# Minibinder design against ClpS

The target was the ATP-dependent Clp protease adapter protein ClpS from Rhodobacterales.

Target sequence: MALPLGNTRSMLSNVTLMADRKDNDDNDVGVALDVKPKTKRPPLYKVMILNDDFTPMEFVVMVLERFFGMSHAQSFELMLTVHKKGLAVVGVYSHEIAETKVAQVMDFAQRHQHPLQCTMEKE

Starting binder sequence: MITRRDIAEILAMARVFLRLLAEAIESGDLDEIEEAIRLPRKYMPAYLRRKLEEIRERARRRQ

Folding the sequences together gives this model.
Amino acid sequence: MALPLGNTRSMLSNVTLMADRKDNDDNDVGVALDVKPKTKRPPLYKVMILNDDFTPMEFVVMVLERFFGMSHAQSFELMLTVHKKGLAVVGVYSHEIAETKVAQVMDFAQRHQHPLQCTMEKE
Amino acid sequence: MITRRDIAEILAMARVFLRLLAEAIESGDLDEIEEAIRLPRKYMPAYLRRKLEEIRERARRRQ
């Protein structure tokens, strides 16, 4: 999909210049520099637990122990952060693992009839 | 018999509440200080009773 560059200076860049005529290799020494380093590390996602007024403290602690592998003290301290700050990050994972963690927590809370919310967002 | 792991777990909980209190005192926020006093009073007695009962139950099973 080409943008109509005809106009503009490429943005800046021009390009450097151009790419074009020629099947000519646009062969600056900088060409190997990966003009668009888009193959960076895979994105990671924060998984978060949100505060609510109805889920018992002990349930939140159990969720953190069971699904996130935290010790009891770590879980309690993170639960306090959720209470005080409204939410807390409980782990950072690949997209697929974060989705699995969110689903596990949401299913577990629903089965135990608690409104606890777990969500994810790109880090 | 109480194990080193049991001691470490109980001490870790005590440290959570000590950190909460220290942070509240440093903030100077009286509501935070009151919360840092109230929470361990509410939580620790039940926690310690459960923990001690677990330890006693383990000891009975070994006999």

All structures here were modeled, so every effect on binding is a prediction and not a measurement.

Candidate 1. F17Y was predicted to weaken binding relative to the starting design. In the binder's first helix, F17 lay against target F76, and tyrosine kept that contact, but the pose shifted. Binder L20 and L39 picked up target L80 and M57, while binder V16 lost target A73. The added hydroxyl may have been hard to accommodate on this nonpolar surface. The starting design remained the current lead.

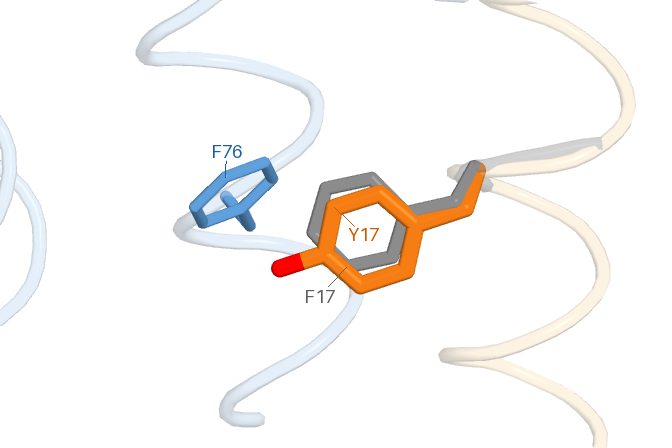
F17Y beside target F76, with the old binder overlaid on the new pose, the old side chain in gray, the new one in orange and target residues in blue. Throughout, dashed lines are the polar contacts of just the one model drawn; the description keeps to bonds found in a majority of the models.

Candidate 2. V16L was expected to reduce affinity sharply. V16, also in the first helix, had rested on target A73 and E77, and the leucine variant could not be placed on the target with confidence. Leucine is just as nonpolar but reaches farther, so the space between the two proteins may have been too tight for it. The change was dropped.

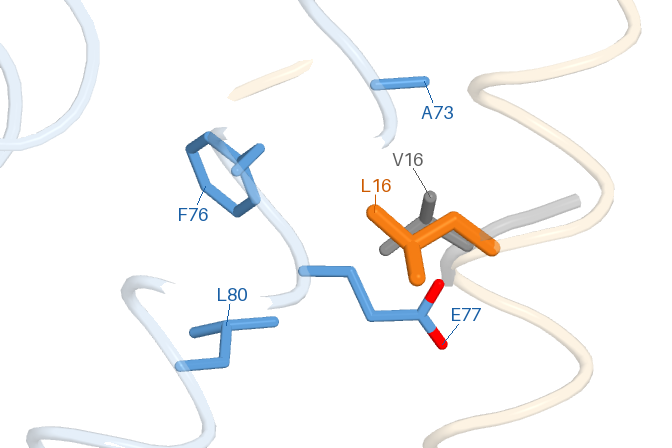
V16L overlaid on the earlier design's pose, with target A73, F76, E77 and L80.

Candidate 3. R19M was computed to be highly unfavorable and was not kept. Binder R19 had formed a salt bridge from the first helix to target E77, and no reliable complex emerged without it. Methionine preserves much of arginine's length but none of its charge, which suggests that the charge pairing was what mattered.

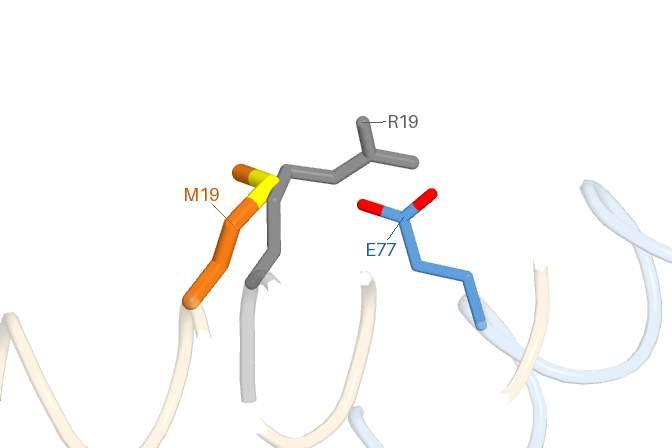
R19M with target E77.

Candidate 4. A12V was predicted to impair binding severely. Binder A12, in the first helix, only grazed target A73, yet valine there left the binding mode uncertain. So light a contact does not explain the loss by itself. The branched side chain may have crowded the approach to the target, or suited the helix less well than alanine. A12 was retained.

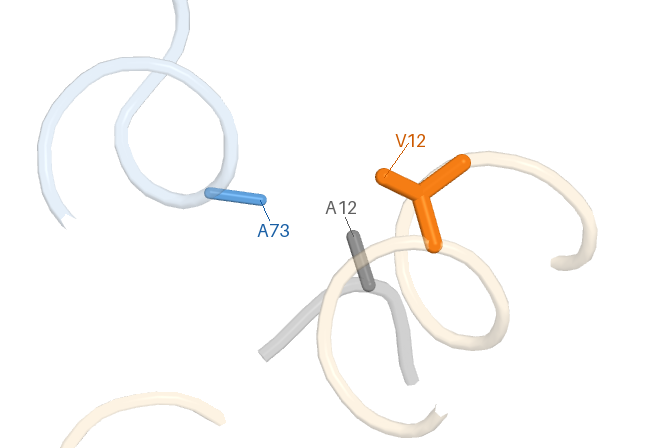
A12V with target A73.

Candidate 5. A12V+Y43I+Y47H was expected to reduce affinity greatly and was discarded. In the binder's second helix, Y43 had covered target M57 and F76, and Y47 had leaned on target H72. Both gave way to smaller side chains, and the model found no dependable arrangement. Since A12V alone had done similar damage, little could be concluded about either tyrosine.

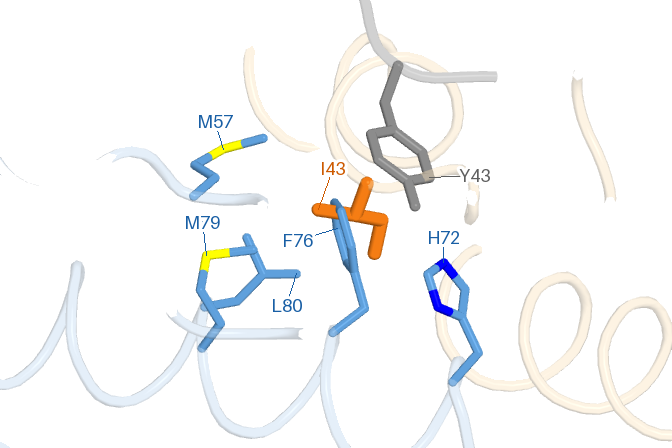
Y43I overlaid on the earlier design's pose, with target M57, H72, F76, M79 and L80.

Candidate 6. M13N+F17Y+E32T was predicted to weaken binding drastically, so the current lead stood. Binder M13 had nestled among target H72, A73 and F76, whereas E32, in the second helix, had only brushed target K84. The variant had no well-defined position on the target. A short, polar asparagine plausibly replaced methionine's nonpolar contacts poorly, but F17Y was already unfavorable alone and the effects could not be separated.

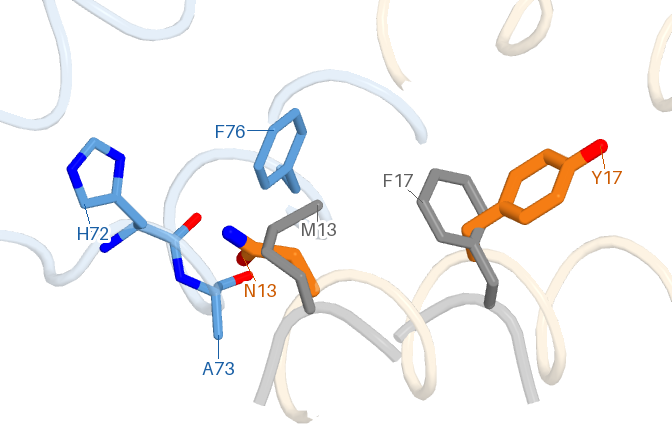
M13N and F17Y with target H72, A73 and F76.

Candidate 7. L20Y was predicted to improve binding. Leucine at this first-helix position had scarcely reached target L80 and K84, while tyrosine settled against both. Its ring probably offered a broader surface to the leucine and to the hydrocarbon stretch of the lysine. Binder E35 also gained a hydrogen bond to target N7 and a contact with target H83. This design became the current lead.

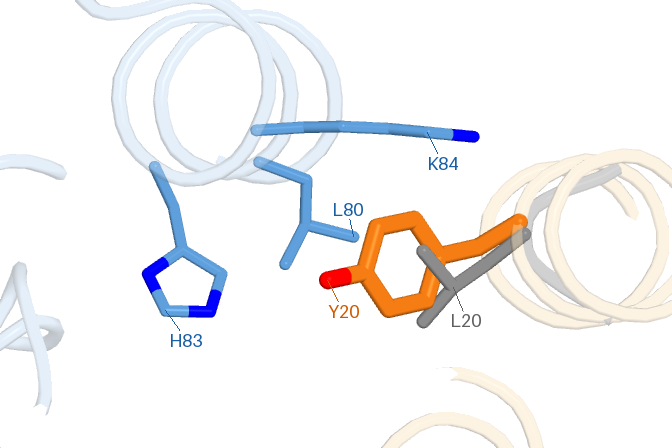
L20Y with target L80, H83 and K84, with the old binder overlaid on the new pose.

Candidate 8. M13V was computed to be strongly unfavorable against the new lead. Valine still touched target H72, A73 and F76, and binder V16 gained target F76, although binder E35 lost its hydrogen bond to target N7. These contacts hardly account for so large a loss. A short, branched side chain may have filled the site less completely than the long, flexible methionine, which was kept.

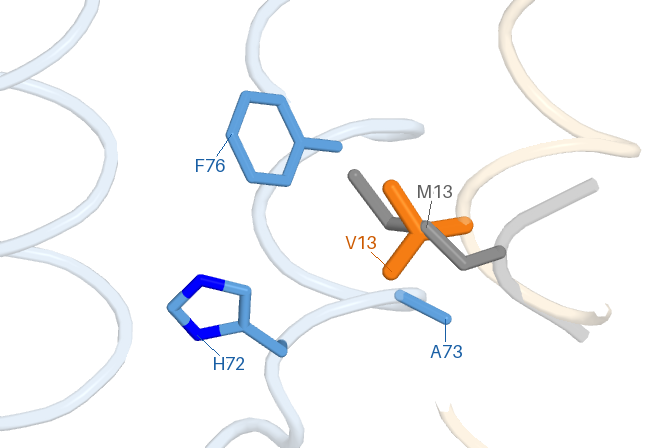
M13V with target H72, A73 and F76.

Candidate 9. Y43F was predicted to leave binding essentially unchanged. In the current lead, binder Y43 contacted target E58 and F76 and made a hydrogen bond to E58. Phenylalanine gave up that bond, kept both contacts and added target L3 and M57. Binder V16 and F17 also gained target F76 and L80, respectively. Either the hydroxyl contributed little or the extra nonpolar contact made up for it. The current lead kept its tyrosine.

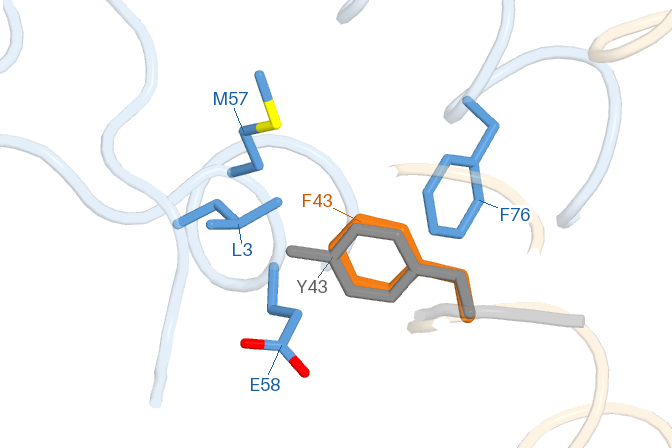
Y43F with target L3, M57, E58 and F76.

Candidate 10. L30P+P40E+R62E was expected to enhance affinity. None of these second-helix positions touched the target consistently, before or after. Elsewhere, binder E32 formed a salt bridge with target K84, binder V16 gained target F76, binder F17 gained target L80, and binder E35 lost its hydrogen bond to target N7. The benefit was presumably indirect, perhaps because moving a proline adjusted the helix or because the binder became more negative. No single change could be credited, and all three joined L20Y in the current lead.

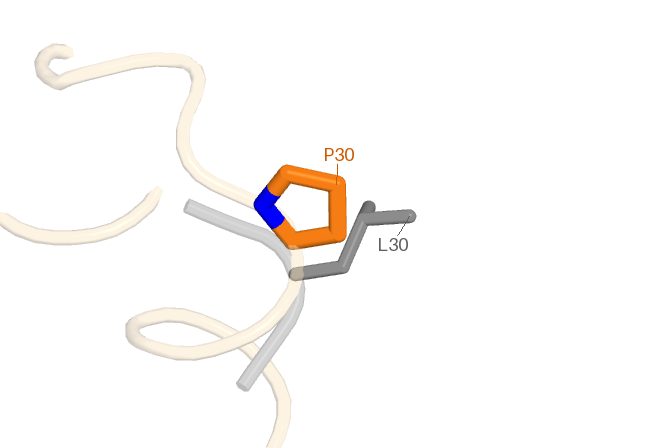
L30P, with no target residue near enough to be drawn.

Candidate 11. V16E+Y20F+E35Q was predicted to impair binding heavily and was set aside. Binder V16 had sat against target A73, F76 and E77, Y20 against target L80 and K84, and E35 had made a hydrogen bond to target H83. The variant could not be positioned reliably. V16E was the likeliest cause, since it put a negative charge in a close-fitting spot beside E77, but the two milder changes were not tested separately.

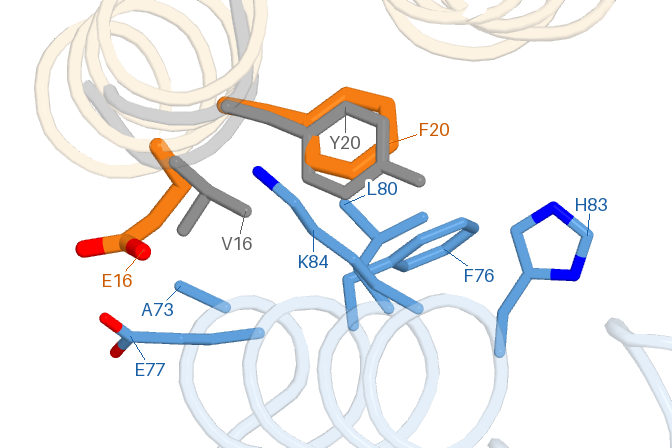
V16E and Y20F overlaid on the earlier design's pose, with target A73, F76, E77, L80, H83 and K84.

Candidate 12. M13Y+Y20A+Y43W was computed to be unfavorable. Binder Y13 kept methionine's partners and added a hydrogen bond to target H72. W43 lost the hydrogen bond to target E58 but extended to target V61, and binder K42 paired with E58. At the other end of the interface, A20 left target L80 and barely reached K84. The binder also lost the contact of F17 with target L80, the salt bridge of E32 with target K84 and the hydrogen bond of E35 to target H83. Losses around position 20 may have outweighed any gains from the larger rings. None of the changes was carried forward.

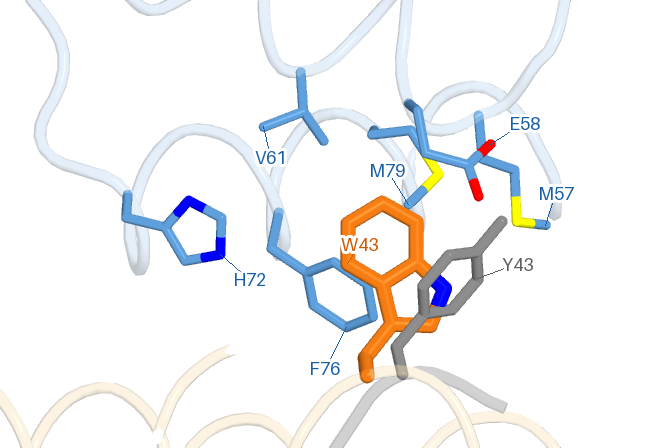
Y43W with target M57, E58, V61, H72, F76 and M79.

Candidate 13. L39K was expected to reduce affinity by a wide margin. In the current lead, L39 rested on target M57 from the second helix, and lysine there gave no trustworthy model of the complex. The likely cost was forcing a charged group against a nonpolar side chain. Leucine stayed.

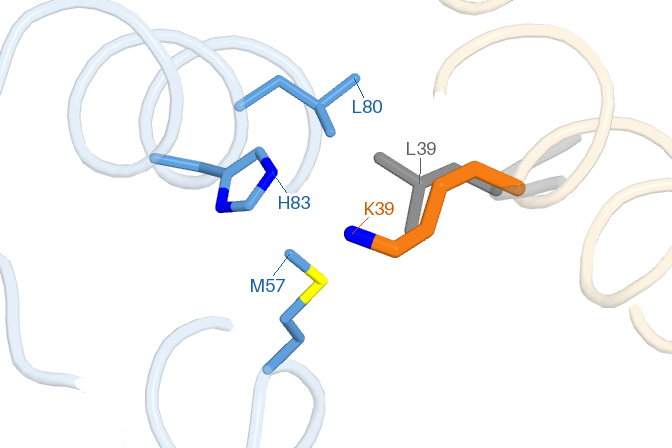
L39K overlaid on the earlier design's pose, with target M57, L80 and H83.

Candidate 14. E32S+Y43S+R50K was predicted to weaken binding greatly and was not adopted. The changes removed binder E32's salt bridge to target K84 and the ring of Y43, which had spanned target M57, E58 and F76. Binder R50 had only skimmed target H72. No convincing pose remained. Serine is too short to take over either of the first two roles, so both losses may have contributed.

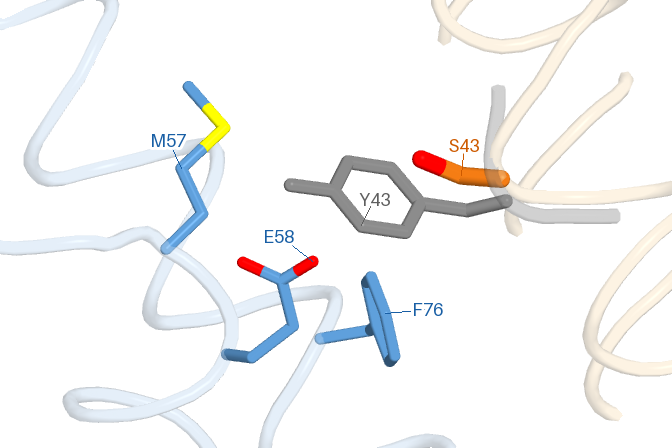
Y43S overlaid on the earlier design's pose, with target M57, E58 and F76.

Candidate 15. M13V, this time made on the lead from candidate 10, was again computed to be very unfavorable. Valine retained target H72, A73 and F76, while binder E32 lost its salt bridge to target K84. A different distant contact had been lost in candidate 8, so the common cause was probably a poorer fit at position 13 itself. The current lead was unchanged.

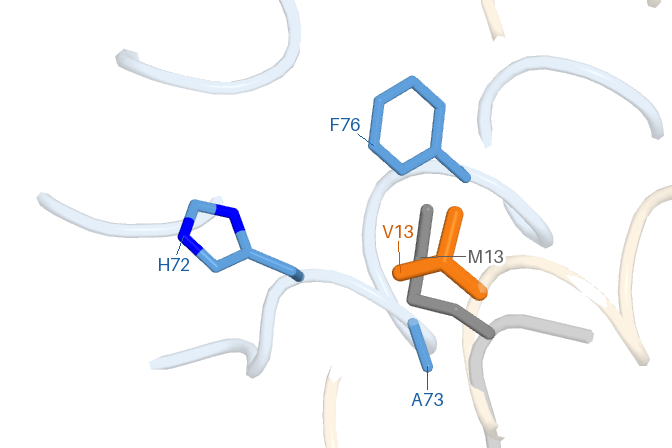
M13V with target H72, A73 and F76.

Candidate 16. A12W+E23L+Y43S was predicted to impair binding profoundly and was rejected. It put a bulky ring where binder A12 had just met target A73, removed the salt bridge from E23 in the first helix to target K84, and again stripped away the ring at position 43. The model could not settle on a binding mode, and any of the three changes could have been responsible.

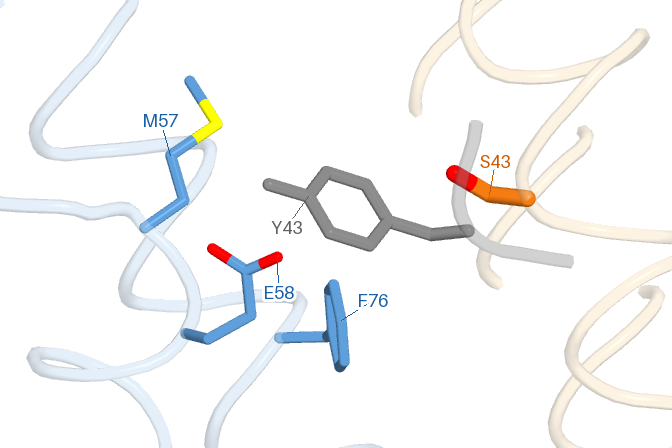
Y43S overlaid on the earlier design's pose, with target M57, E58 and F76.

The best design overall was candidate 10, carrying L20Y+L30P+P40E+R62E. It was predicted to bind far more strongly than the starting design, and its interface was modeled with confidence.

Final binder sequence: MITRRDIAEILAMARVFLRYLAEAIESGDPDEIEEAIRLERKYMPAYLRRKLEEIRERARREQ

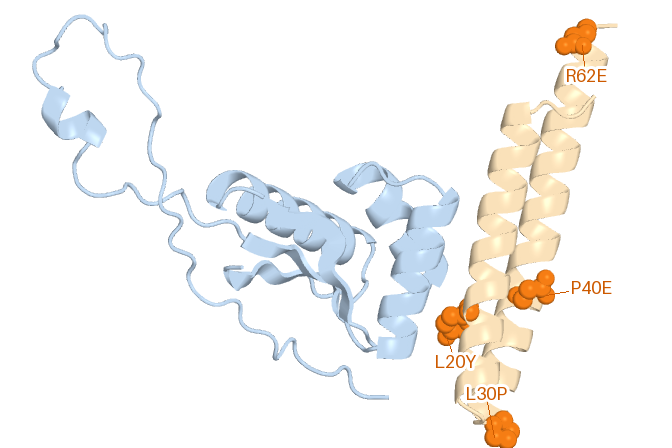
The whole final complex, with the target in pale blue, the binder in pale orange and side chains that differ from the start as orange spheres.

Against ClpS, the predictions favored a closely fitted, largely nonpolar center around target F76. On the binder's first helix, this meant a long side chain such as M13 among target H72, A73 and F76, a compact V16 over A73, F76 and E77, and F17 without a hydroxyl against F76 and L80. Y20 extended that surface to target L80 and K84. On the second helix, the models favored a nonpolar L39 against target M57 and an aromatic ring at position 43, where tyrosine and phenylalanine fared alike. Y47 contacted target H72, though it was never changed alone.

Around that center, the predictions favored complementary polar groups: binder R19 opposite target E77, binder E23 and E32 opposite target K84, and binder E35 beside target H83. Only R19 among these was tested in isolation. The models argued against enlarging binder A12 or V16, replacing M13 with valine, adding a hydroxyl at position 17, removing the charge at 19 or introducing one at 39. Positions away from the target also appeared worth exploring, since one combination of changes there improved predicted binding.